Mutating a minibinder against ribonuclease VapC

The target is an archaeal ribonuclease VapC.

Target sequence: MAIFIDTGLFLALYNAEDAHHQRSKELFKDALTGSLGRIYTSDYVIDEAITIIMVRTKQHNLAAELGKYLIESPRITKLTVDGDVFTEAWRIFQSLNDKFLSFTDCTSLALLEKHRLNQIMSFDHGFDGLTKRIA

Starting binder sequence: VAVKRLTRRERRLLRIIRKEMSVIDELLELLAETANGGGIDNLTKKEINEIEILLFRQMHKYDKSVDAFEKARRARAARQ

Co-folded model of the target and the binder:
């Protein structure tokens, strides 16, 4: 069993006023206790999470602490968007012209396929019908 | 059931893990209290920022402790 965590979960967790804050706490506790199996994310998700928190809060120390957790935790597997994943993500993005998934989301879909992961923790309904979404 | 034969080190690590999760729960509850009135009640923005930093730091500590426990269990299983 394994779970890929997208950017929105980290953003909902740090901000108590986020509409998904309460649910994000439950989901992160499930992940931390191991009930969802091995935790995955990606370099593109990590980049997006650090950048968004830095821009939204202007608190370098908060963004740095999130980054340290995501990059250095031995329980988080950080997948790399390499050249073949990038190319596949571009193909996915072009094919999903009726969805509102970002390019980062398309890299996540490509990584799920490459690494045989079948579920994503995300509040983005755009994943519905493409992979199992845990929210 | 089959996992109840823990070494002394493994039992100590589980106690640490449980305590570390308890701290995460307390930090999450403190953040939830700031949201109950639709905003920040008795905490400044700086204080909320510090709680958020402590949360991520504590999640990191918890993950290291769980990893150490799992490594100890795996190493012992390999010798059986």
């Amino acid at each position: 069993m394994a779970i890929f965590i997208d950017t929105g979960l980290f953003l909902a967790l740090y901000n108590a006023e986020d509409a998904h804050h309460q649910r994000s706490k439950e989901l992160f506790k499930d992940a931390l206790t191991g009930s969802l199996g091995r935790i995955y994310t990606s370099d593109y998700v990590i980049d997006e999470a650090i950048t968004i928190i830095m821009v939204r809060t202007k608190q370098h120390n908060l963004a740095a602490e999130l980054g340290k957790y995501l990059i250095e935790s031995p329980r988080i597997t950080k997948l790399t968007v390499d050249g073949d994943v990038f190319t596949e993500a571009w193909r996915i993005f072009q094919s999903l012209n009726d969805k509102f998934l970002s390019f980062t989301d398309c890299t996540s879909l490509a990584l799920l396929e490459k690494h045989r992961l079948n579920q994503i923790m995300s509040f983005d309904h755009g994943f519905d019908g493409l992979t199992k979404r845990i929210a | 059931v089959a996992v109840k034969r823990l070494t002394r080190r493994e039992r100590r690590l589980l106690r640490i893990i449980r305590k570390e999760m308890s701290v995460i729960d307390e930090l999450l509850e403190l953040l939830a209290e700031t949201a109950n009135g639709g905003g920040i009640d008795n905490l400044t923005k700086k204080e909320i920022n510090e709680i958020e930093i402590l949360l991520f730091r504590q999640m990191h500590k918890y993950d290291k402790s769980v990893d150490a426990f799992e490594k100890a269990r795996r190493a012992r299983a390999a010798r059986q």

All structures and outcomes here were computed rather than measured, so every statement about binding is a prediction drawn from a modeled interface.

The first variant combined L28R, F56L and D67N. In the starting binder, Leu28 lay against the target's Lys25 and Lys29, Phe56 against Tyr14, Leu62, Glu65 and Leu66, and Asp67 against Pro74. Introducing these mutations sharply decreased predicted affinity, and the starting design remained the current lead. No reliable bound structure emerged. Shrinking an aromatic side chain on a largely hydrophobic patch may have contributed.

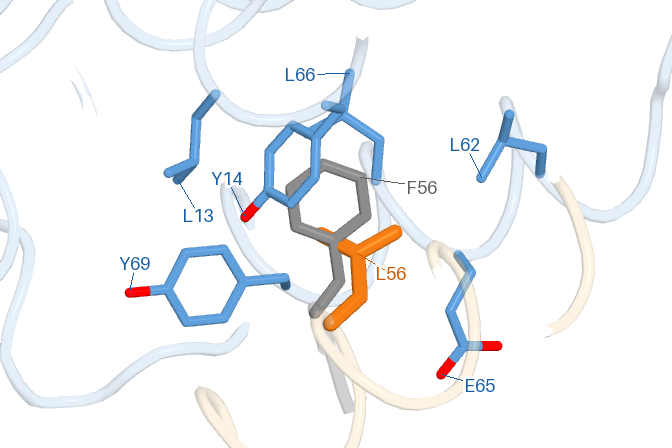
F56L beside target Tyr14, Leu62, Glu65 and Leu66, with the old side chain gray, the new one orange and target residues blue. Dashes in these pictures mark polar contacts in a single prediction; the text goes by what most predictions agree on, which may be fewer bonds.

Next came L31I in the binder's first helix and N49H in its second. Leu31 only grazed target Ala16 and His21, while Asn49 touched the loop residue Gln59. Together the mutations improved predicted binding, and this variant became the current lead. Ile31 settled against Ala16, and His49 reached Thr57, Gln59 and Leu62. The branched side chain and the broader ring probably fitted this surface more closely, though their contributions were not separated.

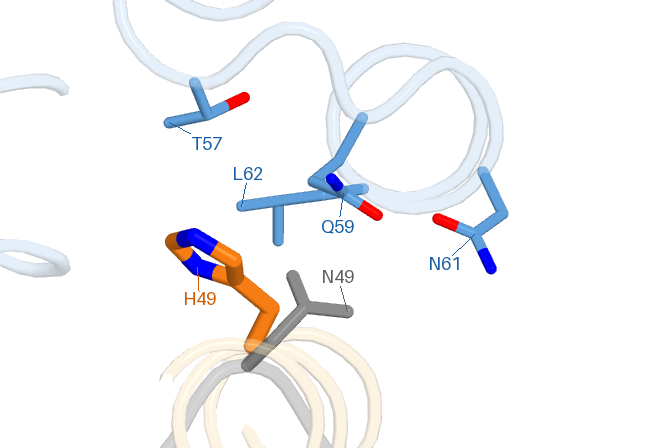
N49H with target Thr57, Gln59, Asn61 and Leu62.

A32D and H60G were tried on that new background. Binder Ala32 had only marginal contact with target Ala16, His21, Gln22 and Lys25, whereas His60 rested on Lys68, Tyr69, Glu72 and Ser73. The variant was predicted to bind about as well as the current lead and was not kept. Asp32 hydrogen-bonded to His21 and Gln22 and formed a salt bridge with Lys25, but Gly60 scarcely reached Tyr69. A polar gain may have offset a packing loss.

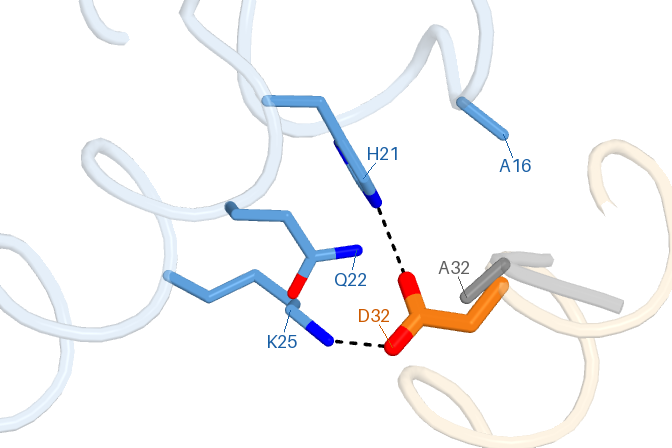
A32D with target Ala16, His21, Gln22 and Lys25.

I24L and M59R changed binder Ile24, which brushed target Leu32, and Met59, which sat against Leu13, Leu32 and Tyr69. The prediction classed the pair as strongly affinity-reducing. The complex could not be modeled with confidence, but placing a charged arginine among those hydrophobic side chains would plausibly be costly.

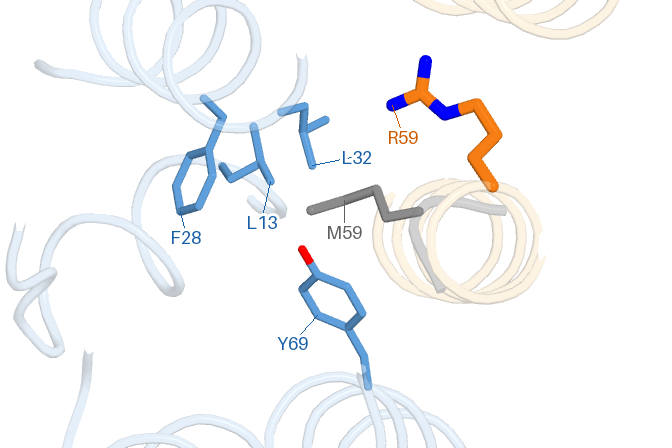
M59R, overlaid on the current lead's pose, with target Leu13, Phe28, Leu32 and Tyr69.

Another variant carried D25L, L28V and I53T. Binder Asp25 formed a salt bridge with target Lys29, Leu28 touched Leu13 and Lys25, and Ile53 touched Asn61, Leu62 and Glu65. These mutations greatly decreased computed affinity. Leu25 still met Lys29 but could not pair with its charge, Val28 kept only Lys25, and Thr53 kept only Glu65. The losses apparently outweighed new packing between binder Ile24 and target Leu32.

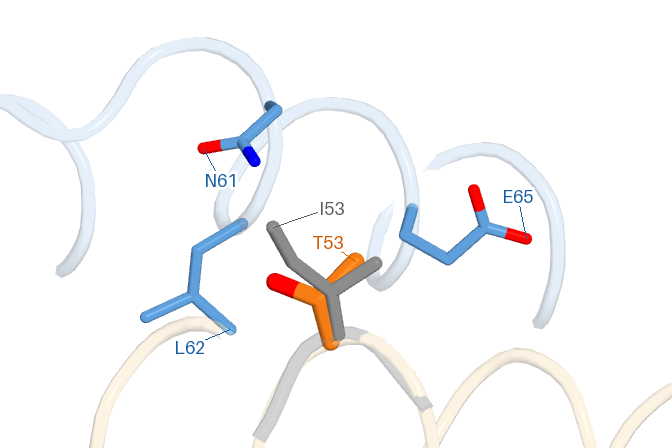
I53T with target Asn61, Leu62 and Glu65.

M21W, R57N and D63F followed. Binder Met21 contacted target Leu32, Arg57 paired with Glu65, and Asp63 hydrogen-bonded to Tyr69 and Ser73 while forming a salt bridge with Arg75. In this binder, the combination severely impaired predicted binding. There was no dependable pose to inspect, although neither salt bridge could survive these substitutions and the large rings may have been hard to accommodate.

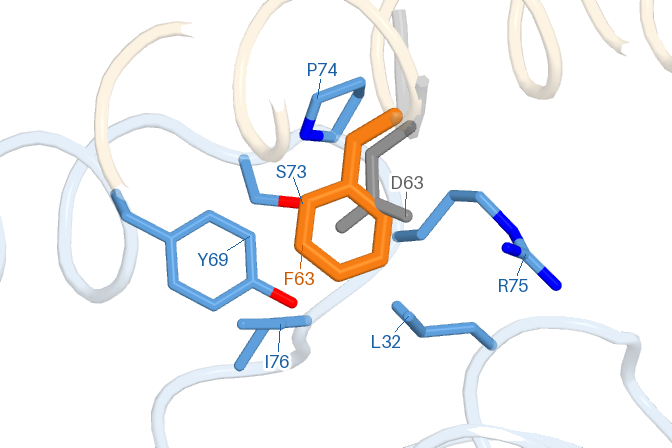
D63F, overlaid on the current lead's pose, with target Tyr69, Ser73, Pro74 and Arg75.

M59R was then combined with D63H and V66E. Binder Met59 occupied the target's Leu13, Leu32 and Tyr69 patch, Asp63 bonded to Tyr69, Ser73 and Arg75, and Val66 leaned on Arg75. This variant was predicted to bind far worse, and its placement on the target was uncertain. Burying arginine and removing the charge of Asp63 were both plausible causes.

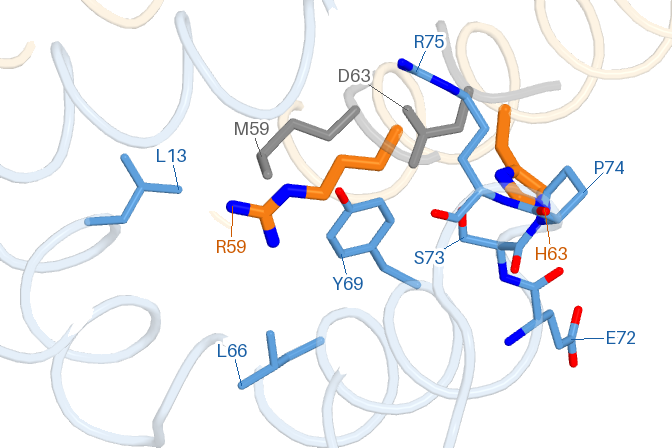
D63H and M59R, overlaid on the current lead's pose, with target Leu13, Tyr69, Ser73 and Arg75.

L28F, E52L and D63E altered binder Leu28, next to target Leu13 and Lys25; Glu52, on Tyr14 and Leu62; and Asp63, bonded to Tyr69, Ser73 and Arg75. The computed verdict was strongly affinity-reducing. Phe28 gained a backbone hydrogen bond with Lys25 but left Leu13, and Leu52 retained only Tyr14. Glu63 kept the hydrogen bonds but lost the salt bridge, suggesting that reach mattered as well as charge. Elsewhere, binder Phe56 shifted from Tyr14 to Leu13, Ile31 lost Ala16 and Leu55 lost Leu13.

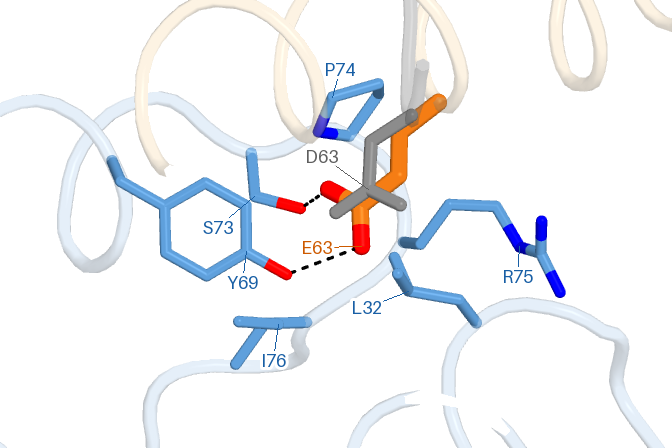
D63E with target Leu32, Tyr69, Ser73, Pro74 and Arg75.

The next set was M21K, L28Y and V66T. Binder Met21 had touched target Leu32, Leu28 had touched Leu13 and Lys25, and Val66 had touched Arg75. Introducing the set lowered predicted affinity by a wide margin. Tyr28 kept its neighbors and Thr66 added a hydrogen bond to Arg75, but Lys21 left Leu32 and hardly reached Thr33. Binder Leu55 and His60 also lost Leu13 and Ser73, respectively. Poorer hydrophobic coverage was a possible explanation.

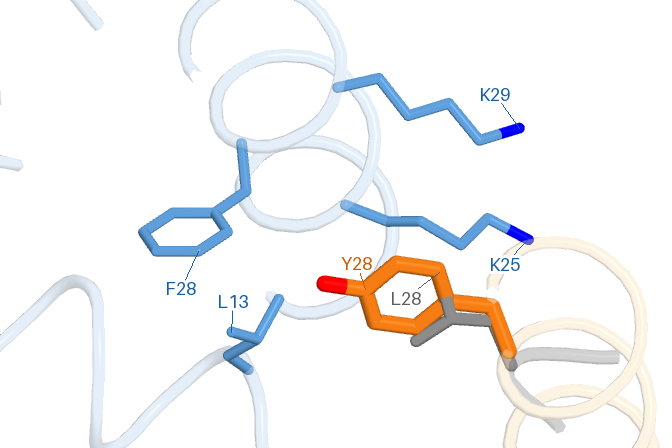
L28Y with target Leu13, Lys25, Phe28 and Lys29.

L28I, I31M and R57Q replaced binder Leu28, on target Leu13 and Lys25; Ile31, on Ala16; and Arg57, paired with Glu65. Together they impaired modeled binding. Ile28 no longer reached Leu13, Met31 made only glancing contacts, and Gln57 touched Glu65 without a salt bridge. Binder Phe56 also lost Tyr14, so several small losses probably added up.

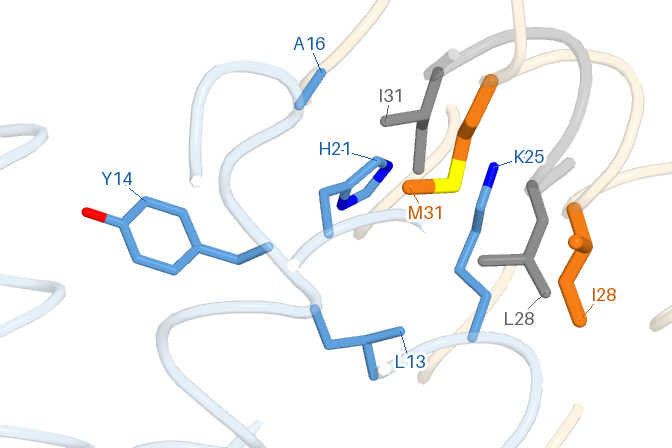
I31M and L28I with target Leu13, Tyr14, Ala16, His21 and Lys25.

M21E was paired with H60G. Binder Met21 covered target Leu32, and His60 spanned Lys68, Tyr69, Glu72 and Ser73. The variant was predicted to bind worse. New salt bridges joined binder Glu21 to target Lys29 and binder Glu29 to target Lys25. However, Glu21 left Leu32, Gly60 made almost no contact, Leu55 lost Leu13, and binder Tyr62 lost its hydrogen bond to the Leu32 backbone. The added charge pairs seemingly could not replace close packing.

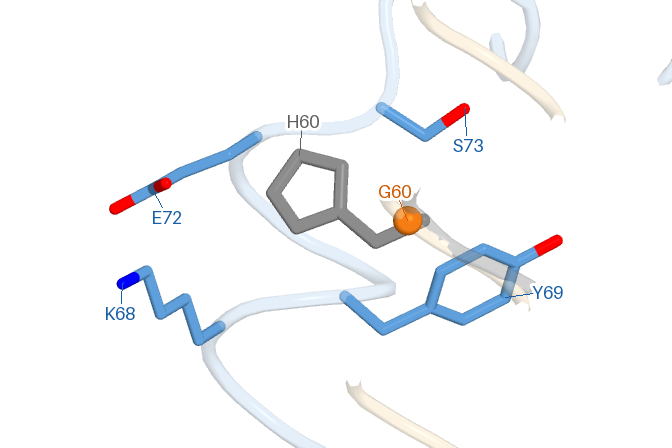
H60G with target Lys68, Tyr69, Glu72 and Ser73.

I53S, D63N and K64M all fell in the binder's second helix. Ile53 contacted target Asn61, Leu62 and Glu65, Asp63 bonded to Tyr69, Ser73 and Arg75, and Lys64 lay on Pro74. The prediction rated this set strongly affinity-reducing. Ser53 lost Asn61, while Met64 kept Pro74. Asn63 hydrogen-bonded to Ser73 and Arg75, but its neutral amide could not form the salt bridge, which may have been a large part of the cost.

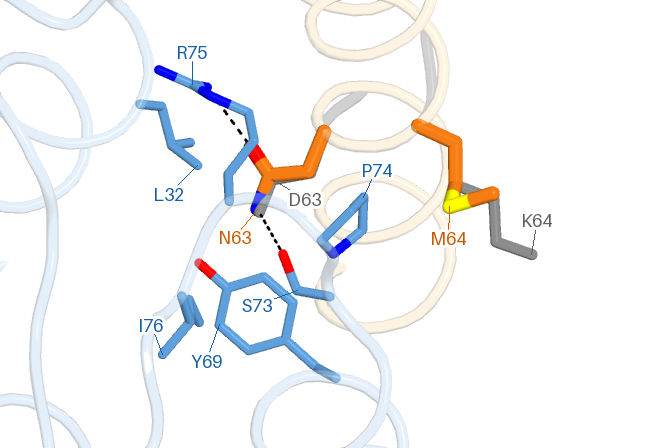
D63N and K64M with target Tyr69, Ser73, Pro74 and Arg75.

A32L, F56V and H60S came next. Binder Ala32 sat loosely near target Ala16, His21, Gln22 and Lys25. Phe56 pressed on Tyr14, Leu62, Glu65 and Leu66, and His60 on Lys68, Tyr69, Glu72 and Ser73. The mutations decreased expected affinity steeply, and no convincing complex was obtained. Removing both rings probably stripped too much packing from the second helix.

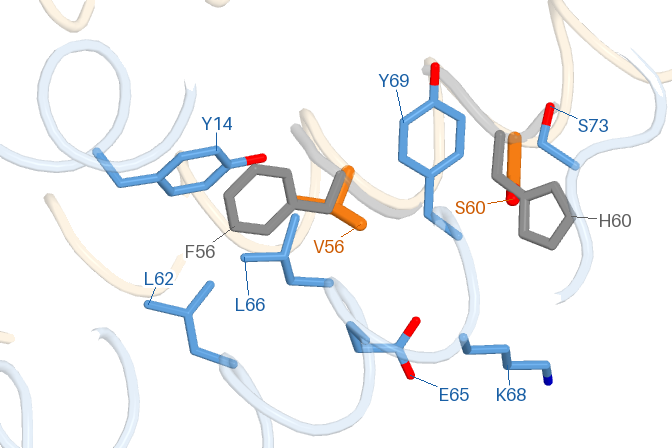
F56V and H60S with target Tyr14, Leu62, Glu65, Leu66, Lys68, Tyr69 and Ser73.

F56L and R57N changed adjacent binder residues: Phe56, on target Tyr14, Leu62, Glu65 and Leu66, and Arg57, the charge partner of Glu65. In this binder they impaired predicted binding. Leu56 exchanged Leu62 for Tyr69, and Asn57 hardly reached Glu65. Binder Leu55 and Met59 both came off Leu13, so altered packing likely compounded the missing salt bridge.

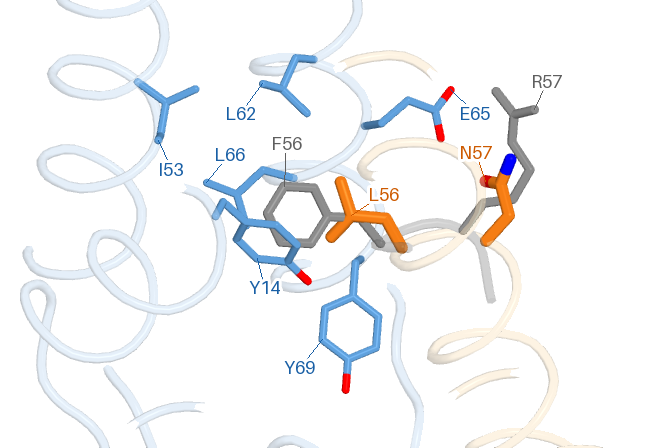
F56L and R57N with target Tyr14, Leu62, Glu65, Leu66 and Tyr69.

L28K, E52A and M59Y replaced binder Leu28, on target Leu13 and Lys25; Glu52, on Tyr14 and Leu62; and Met59, on Leu13, Leu32 and Tyr69. This variant was modeled as binding worse. Lys28 made a backbone hydrogen bond with Lys25 but brought its positive charge near Lys29. Tyr59 met target Phe28, Leu32 and Tyr69. Binder positions 28, 55 and 59 all lost Leu13, and Tyr62 lost its bond to the Leu32 backbone. Both repulsion and lost packing may have mattered.

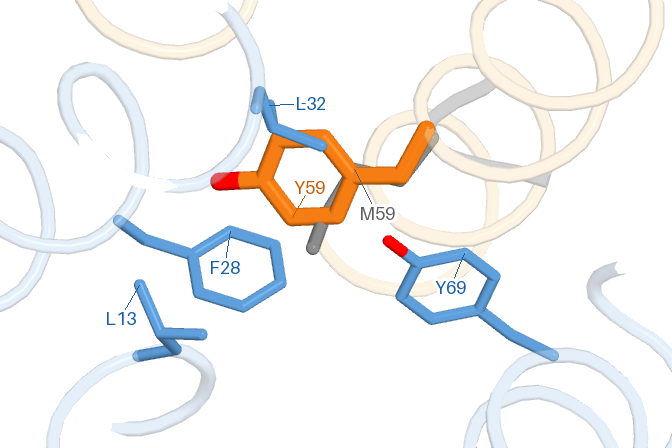
M59Y with target Leu13, Phe28, Leu32 and Tyr69.

A32D was then combined with E52G and I53A. Binder Ala32 skimmed target Ala16, His21, Gln22 and Lys25, Glu52 lay on Tyr14 and Leu62, and Ile53 on Asn61, Leu62 and Glu65. The prediction was affinity-enhancing, and the variant became the current lead. Asp32 again bonded to His21, Gln22 and Lys25, this time with His60 present. Gly52 made little contact, but Ala53 kept the neighbors isoleucine had. Binder Met21, Ile31 and Lys46 gained target Lys29, Tyr14 and Gln59, respectively, while His60 lost Lys68 and Asp63 lost its bond to Tyr69. The new polar bonds and a closer fit from smaller side chains could each have helped.

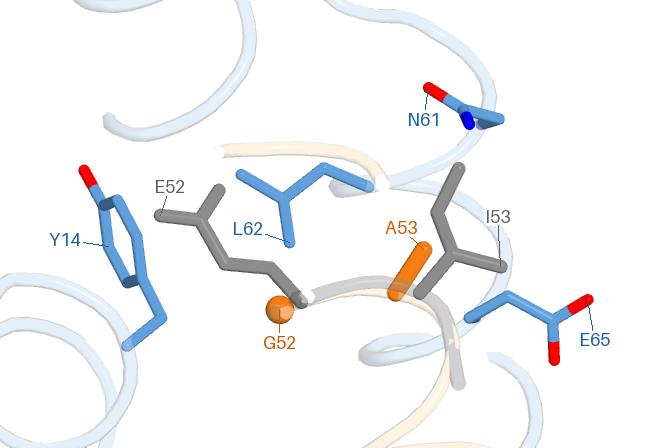
I53A and E52G with target Tyr14, Asn61, Leu62 and Glu65.

That variant was the best overall, carrying L31I, A32D, N49H, E52G and I53A. It had a confidently modeled interface and was predicted to bind better than the starting design.

Final binder sequence: VAVKRLTRRERRLLRIIRKEMSVIDELLELIDETANGGGIDNLTKKEIHEIGALLFRQMHKYDKSVDAFEKARRARAARQ

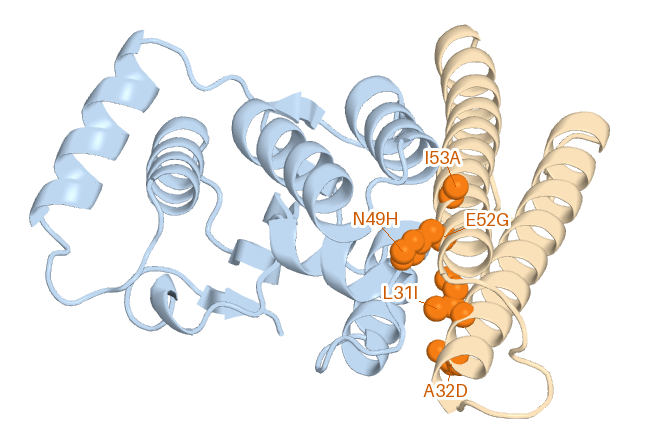
The final complex, with the target pale blue, the binder pale orange and side chains that differ from the start as orange spheres.

For this target, the predictions favored a hydrophobic center: binder Phe56 on target Tyr14, Leu62 and Leu66, Met59 on Leu13, Phe28, Leu32 and Tyr69, Leu28 and Leu55 on Leu13, and Met21 and Tyr62 on Leu32. Around it they favored complementary charges, with binder Asp25 facing Lys29, Asp32 facing Lys25, Arg57 facing Glu65 and Asp63 facing Arg75. Binder Ile31, His49 and His60 extended the packing, and small residues were acceptable at 52 and 53.

The predictions disfavored variants with charge at binder positions 21, 28 or 59, a smaller side chain at 56, a hydroxyl at 53 or a neutral amide at 57. Every variant replacing Leu28 or Asp63 also fell behind, even when the change looked conservative. Because mutations always came in groups, these preferences are inferences about combinations, and none was established for a single residue.